Interface variants of a minibinder against a diguanylate cyclase

The target was a diguanylate cyclase, or possibly one domain of it. Its site consisted of a helical surface and an adjoining loop near the end of the chain.

Target sequence: MTELAFKDHLRLMATYNSVMNARLIAVLTPLSDEALLESRGAFFGSALGTLNHLVVADLMWLNRFRPQPYGQVLMALDALPKPAALADLLYPTMAALTPVREELDGLILRFIDQLSDADIASPLSYKNASGVPFTKTLGLVLSHVFNHQTHHRGQVTTLLSQMGLDIGVTDLAPLVPDLTAA

Starting minibinder, 94 residues: SKTIAERLKSPDELYDYIAEAGKEYVAYFAENKSDDPEKASKELAAVARSLDEKIMRLTYEFAQIQGLEDNLGKISLKAQIMFQGFVAQMKALL

Here is the predicted structure of the unmutated complex.
């Protein structure tokens, strides 16, 4: 019997995140950038506005991880913009956003994969956008990162449903390993 | 015996497998759909859901086995585009 570690959960969530982002990109790519930027009353306005927020949030969190002993794999962030605000529209076209989303999802998977159990249990000290300091367990912060992704993807899938577009399967269960598999 | 994912040696082999599986699902739908448009539409949704889950699981398992987790987003995107093509083929049969 294989012992379950918190890292296994984080890896599953990173996988789910990557698969779901690819799914959204596939459905959104045929739409014009004008349609994707049209405000539909979502919290971040539009589909593309919401996807930009997800990129912004990932960049902010990964940059907080970057200075830590386990953050060396995140040197790739040095080539990416540092957001100024949560609503920044860093990538105003789907064509510009897609390769960045793919790169971030791969980077997050690599980051999770090289963490030790001790790293995951360790305290992370950071300051929020207002400069307020916090110290929180890294593994639980990563749980927030994936929860935040799922929350906002849900907002985008709602917009797609209102537009008559079929997003397909969003369940996590198909990615959970089947213990009866050889 | 090896799983399907264990037998696939490259992303191109994965895409070839998805292409063949998709053709089988479209053929199944074409042969078995109801004459009633409303029922056929619900049947299409069920067939599409089954294919979607199969492709999603296979794509993930393949990437994990081959050590291509860094490329999972790119591979998944192509697999999803292929899936959407098969859904469009089934919709054309309604």
């Amino acid at each position: 019997m294989t012992e379950l570690a918190f890292k296994d959960h984080l890896r599953l969530m990173a996988t789910y995140n990557s698969v779901m982002n690819a799914r959204l990109i596939a459905v959104l790519t045929p739409l014009s950038d004008e349609a994707l930027l049209e405000s539909r009353g979502a919290f971040f306005g539009s589909a593309l506005g919401t996807l930009n927020h997800l990129v912004v949030a990932d960049l902010m969190w990964l940059n907080r991880f970057r200075p830590q002993p386990y953050g060396q794999v995140l040197m790739a962030l040095d080539a990416l913009p540092k957001p100024a605000a949560l609503a920044d529209l860093l990538y105003p076209t789907m064509a510009a956003l897609t390769p960045v989303r793919e790169e971030l999802d791969g980077l997050i998977l690599r980051f999770i994969d090289q963490l030790s159990d001790a790293d995951i249990a360790s305290p992370l000290s950071y300051k929020n956008a207002s400069g307020v300091p916090f110290t929180k367990t890294l593994g639980l912060v990563l749980s927030h990162v994936f929860n935040h992704q799922t929350h906002h993807r849900g907002q985008v899938t709602t917009l797609l449903s209102q537009m008559g577009l079929d997003i397909g399967v969003t369940d996590l269960a198909p990615l959970v390993p089947d213990l009866t598999a050889a | 015996s090896k799983t399907i994912a264990e037998r696939l040696k490259s992303p191109d082999e994965l895409y070839d497998y998805i292409a063949e599986a998709g053709k089988e699902y479209v053929a199944y739908f074409a042969e078995n759909k109801s004459d009633d448009p409303e029922k056929a539409s619900k049947e299409l949704a069920a067939v599409a859901r089954s294919l979607d889950e199969k492709i999603m699981r296979l794509t993930y398992e393949f990437a994990q086995i081959q050590g291509l987790e860094d490329n999972l987003g790119k591979i998944s995107l192509k697999a999803q585009i292929m899936f959407q093509g098969f859904v469009a083929q089934m919709k054309a049969l309604l």

All structures and effects on binding described here came from prediction, and none from experiment.

In the starting model, the binder's second helix lay against target T15, V19, R23, V169, P174 and L175. Its third helix followed the target helix from T15 to A26, and the loop between the two reached target R110. This design was the initial running best.

Trial 1, K74Y+Q80E, was predicted to impair binding. In the binder's third helix, K74 had only grazed target E102, while Q80 had hydrogen-bonded to target R23 and rested against R23 and A26. The variant could not be placed reliably on the target, so its contacts were unknown, and the loss could not be assigned to either mutation alone.

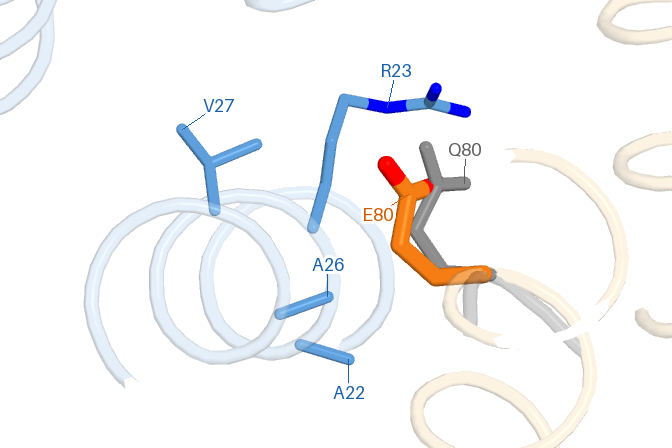
Q80E overlaid on the earlier pose, with the old side chain in gray, the new one in orange and target A22, R23, A26 and V27 in blue. These views use one predicted model apiece and draw its polar contacts as dashes; the text follows the consensus of the predictions, so the two can differ.

Trial 2, D52W, ranked lower than the running best. From the second helix, binder D52 had formed a salt bridge with target R23 and a hydrogen bond to the backbone of target V169. Tryptophan offers no negative charge and needs far more room, which may explain why no dependable binding mode emerged.

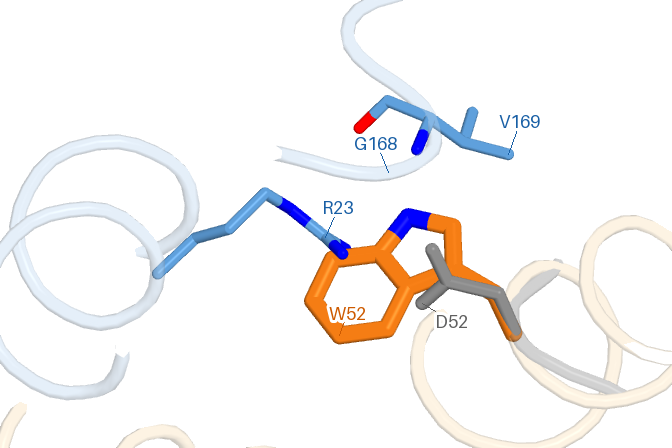
D52W overlaid on the earlier pose, beside target R23, G168 and V169.

In trial 3, R49N+G73N, computed binding went down. Binder R49 had leaned on target V169, and the backbone of binder G73 had hydrogen-bonded to target S18. Glycine lets helices approach closely, so a side chain there may have caused crowding. However, the new pose was uncertain, and shortening R49 could also have contributed.

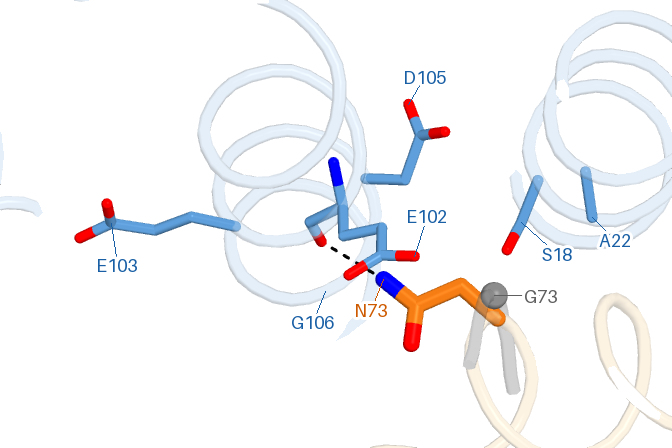
G73N among target S18, A22, E102, E103, D105 and G106.

Trial 4, R57E, gave a poorer predicted binder. R57, in the binder's second helix, had donated a hydrogen bond to the backbone of target P174. Glutamate cannot do so, and it adds negative charge to a helix whose E53 already lay near target D171. Both explanations remained tentative, since the variant had no reliable placement.

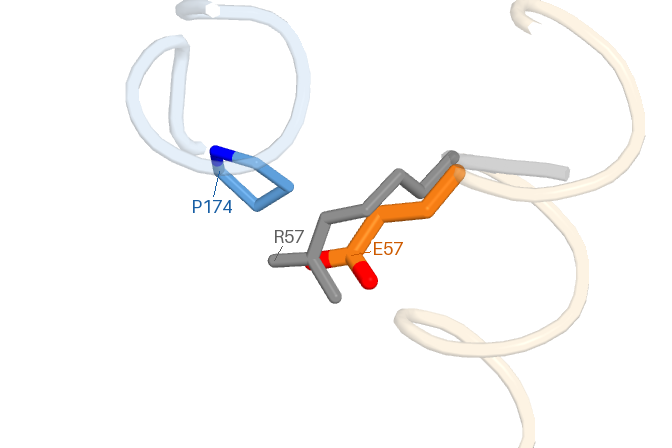
R57E next to target P174.

Trial 5, D70Y, was predicted to improve binding greatly. In the binder's loop, D70 had made a salt bridge with target R110. Tyrosine gave up that charge pair but lay against target L109, R110 and D113 and hydrogen-bonded to D113. A broad ring with a polar tip probably suited this mix of nonpolar and charged side chains. The gain came even though binder L72 lost contact with target T15, as did binder Q80 with target A26. D70Y was carried into the running best.

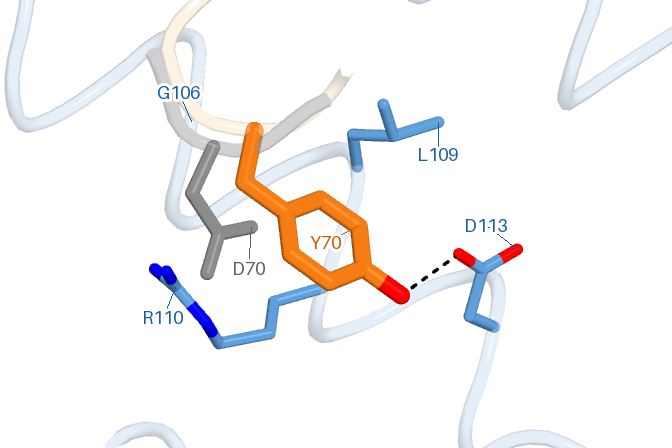
D70Y with target G106, L109, R110 and D113.

With D52I in trial 6, predicted affinity was far lower. Isoleucine could reproduce neither the salt bridge to target R23 nor the hydrogen bond to the target V169 backbone, and the complex was not modelled with confidence. Since both this side chain and the much larger tryptophan fared poorly, lost polar bonding seemed a likelier common cause than bulk.

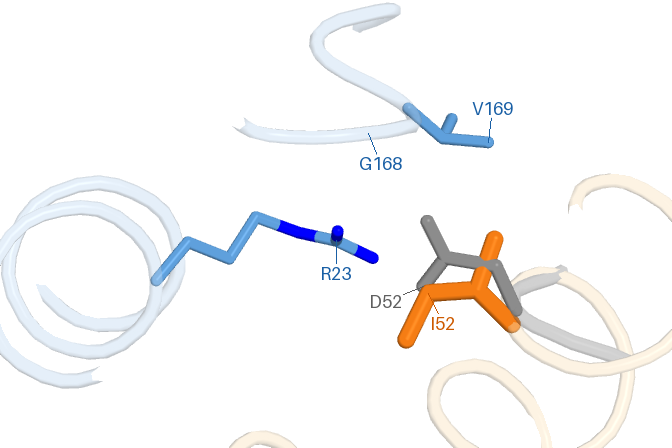
D52I superimposed on the earlier pose, with target R23, G168 and V169.

Trial 7, Y70Q, ranked far lower than the running best. Glutamine still touched target R110 but no longer engaged L109 or D113, and renewed contact between binder L72 and target T15 did not compensate. The ability to hydrogen-bond was apparently insufficient here without the reach and flat surface of the ring.

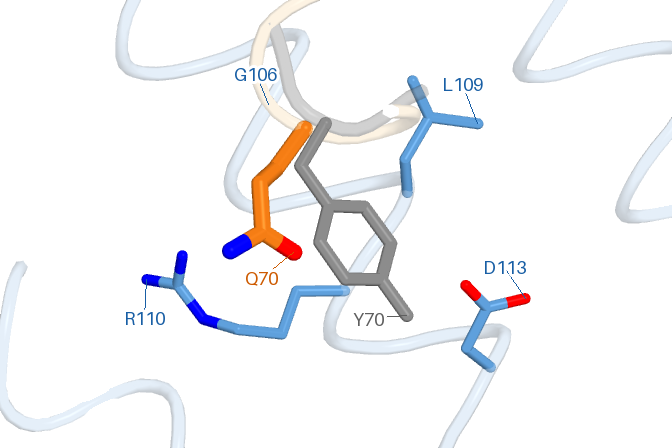
Y70Q facing target G106, L109, R110 and D113.

Trial 8 made K74Y alone, and computed binding went down. Where the binder's lysine had only brushed target E102, tyrosine settled against it, and binder M56 gained contact with target L175. These added contacts did not explain the decline, although removing a positive charge near an acidic residue may have mattered.

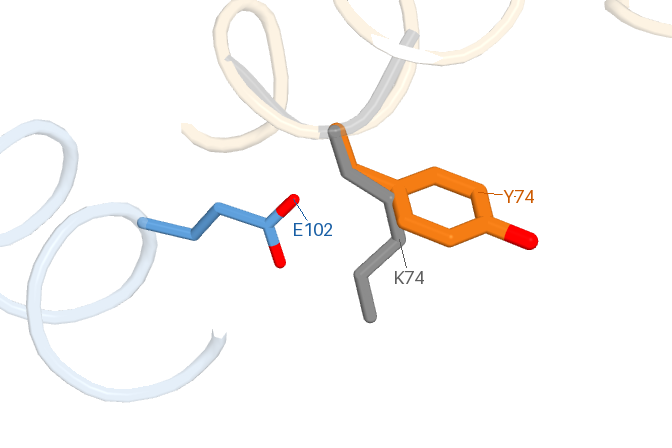
K74Y beside target E102.

Trial 9, M56W+Y70S, produced a far poorer predicted binder. M56, in the binder's second helix, had nestled among target V19, V169 and P174, a nonpolar patch where flexible methionine might fit more easily than rigid tryptophan. No trustworthy pose was obtained. Serine also removed the Y70 ring, whose replacement had been very costly in trial 7, so the effect of M56W itself stayed unresolved.

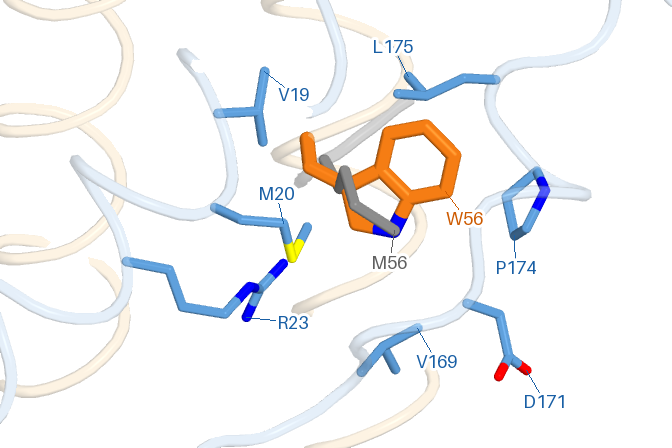
M56W surrounded by target V19, M20, R23, V169, D171, P174 and L175.

In trial 10, L77R, predicted affinity was higher. In the binder's third helix, leucine had rested on target I25 and A26. Arginine kept those contacts, added target A22 and T98, and formed a salt bridge with target E102. Its long hydrocarbon stem likely stood in for leucine while its charged end reached the acid. Elsewhere, binder Q80 and Q84 picked up target A26 and V27 respectively, though binder E69 came near the similarly charged target D113. L77R joined D70Y in the running best.

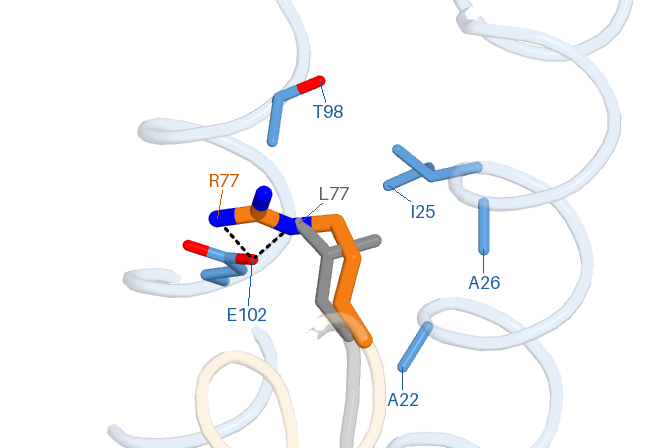
L77R with target A22, I25, A26, T98 and E102.

Trial 11, E53Y, left computed binding essentially unchanged. In the binder's second helix, E53 had touched target V169 and sat near the negative charge of target D171. Tyrosine lay against target P174 instead, and binder R57 gained a hydrogen bond to the backbone of target V176. The gains and losses may have offset each other, and the mutation was not kept.

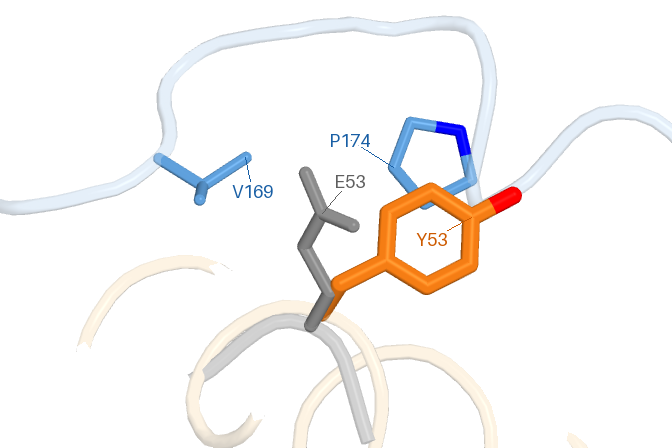
E53Y near target V169 and P174.

Trial 12, Y60V+Q80F, ranked far higher than the running best. In the binder's second helix, the smaller valine preserved tyrosine's contacts with target T15 and L175. Phenylalanine at binder position 80 surrendered the hydrogen bond to target R23, stayed against R23 and A26, and extended to I167 and G168 in the target loop. Covering that surface with a ring was a plausible source of the gain, but neither mutation was tried alone, so the credit belonged to the pair.

The surrounding interface also shifted. Binder L68 met target L109, binder N71 hydrogen-bonded to the backbone of target E102, and binder L72 returned to target T15. Binder E53 no longer lay close to target D171, while binder E69 lost a salt bridge to target R11 and contact with target L109. Both mutations were carried forward.

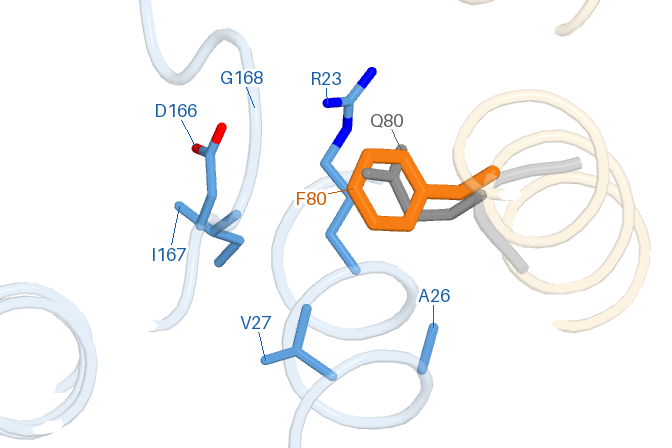
Q80F with target R23, A26, V27, D166, I167 and G168.

Trial 13, R57L+R77H, was predicted to impair binding. Binder R57 had lain against target P174, whereas leucine only skimmed P174 and L175. Histidine at binder position 77 touched target A26 but lacked arginine's contact with target I25 and its salt bridge to target E102. Either shortened side chain could have accounted for the decline.

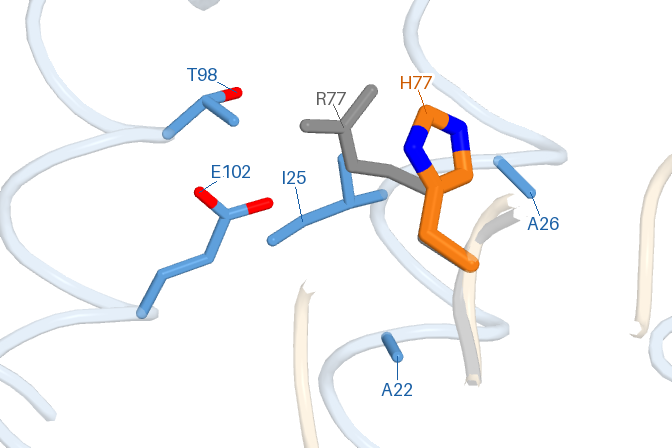
R77H among target A22, I25, A26, T98 and E102.

In trial 14, Q64F, computed binding went down sharply. Q64, in the binder's second helix, had made only marginal contact with target T15, and the variant could not be positioned with any certainty. The contacts did not explain so large a loss, though there may have been too little room for a ring.

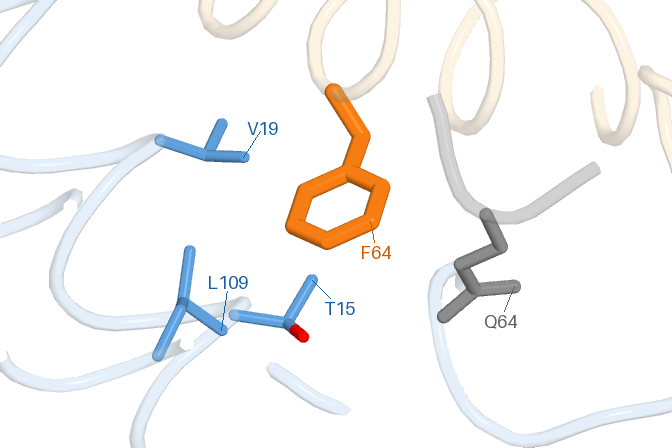
Q64F overlaid on the earlier pose, near target T15, V19 and L109.

Trial 15, L72I+R77H, gave lower predicted affinity. In the binder's third helix, L72 had spanned target T15, S18, V19 and L109, but isoleucine, which branches closer to the backbone, retained only L109. Histidine touched target I25 and A26 and again lacked the bridge to target E102. Binder R49 also lost a salt bridge to target D171. Both variants containing R77H had thus ranked lower, which suggested a role for the arginine without isolating it.

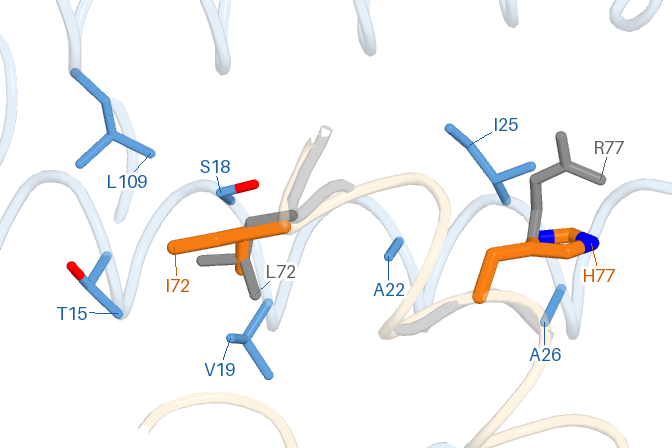
L72I+R77H with target T15, S18, V19, A22, I25, A26 and L109.

Trial 16, S41D, ranked about level with the running best. Neither serine nor aspartate at this position in the binder's second helix made persistent contact with the target, consistent with a residue outside the interface. The mutation was not retained.

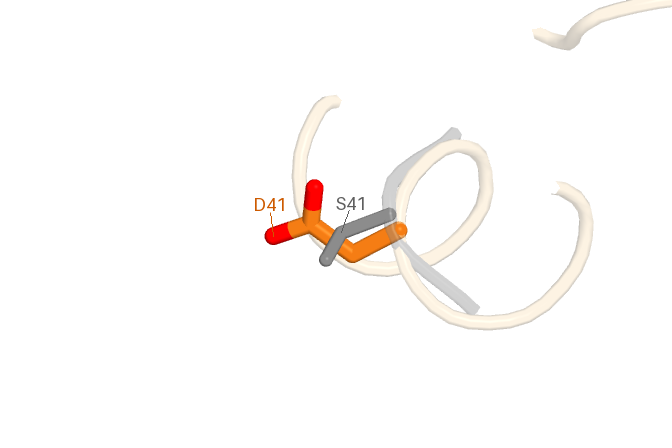
S41D, with no target residue near enough to be drawn.

The best design overall came from trial 12 and carried Y60V+D70Y+L77R+Q80F. It was a far better predicted binder than the start, and its interface was modelled with confidence.

Final sequence: SKTIAERLKSPDELYDYIAEAGKEYVAYFAENKSDDPEKASKELAAVARSLDEKIMRLTVEFAQIQGLEYNLGKISRKAFIMFQGFVAQMKALL

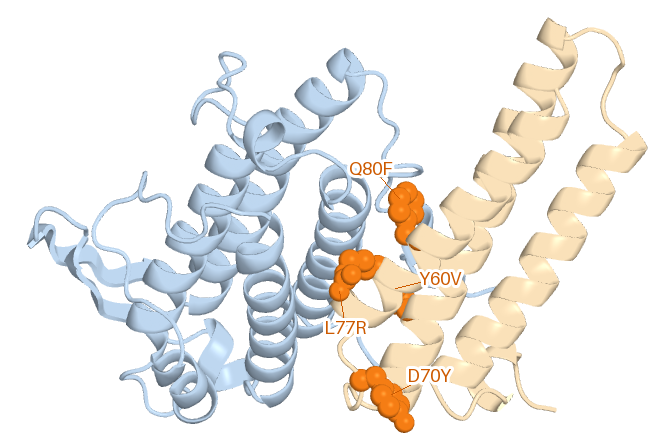
The whole final complex, with the target in pale blue, the binder in pale orange and the side chains changed by Y60V+D70Y+L77R+Q80F as orange spheres.

Along the binder's second helix, the predictions favored aspartate at position 52, paired with target R23 and the V169 backbone. Beside it, binder M56 and V60 supplied nonpolar cover for target T15, V19, V169, P174 and L175. Arginine was preferred to glutamate at binder position 57, and binder R49 paired with target D171.

In the binder's loop, the predictions strongly favored tyrosine at position 70 over aspartate or glutamine. Y70 was not among the contacts of the final model, however, where binder L68 covered target L109 and D113, so its eventual role was uncertain. Along the third helix, the best-ranked arrangement had leucine at 72 spanning target V19 and L109, glycine at 73 against target S18, lysine at 74 beside target E102, and a long, positive arginine at 77 reaching that same acid. Phenylalanine at 80, extending to the target loop, was favored together with valine at 60.

The predictions argued against hydrophobic replacements for binder D52, an acid at 57, phenylalanine at 64, loss of the ring at 70 and tyrosine at 74. R49N, M56W, R57L, L72I, G73N, R77H and Q80E ranked lower only in combinations, making them weaker warnings. Overall, the modelled target preferred broader packing around a preserved set of complementary charges.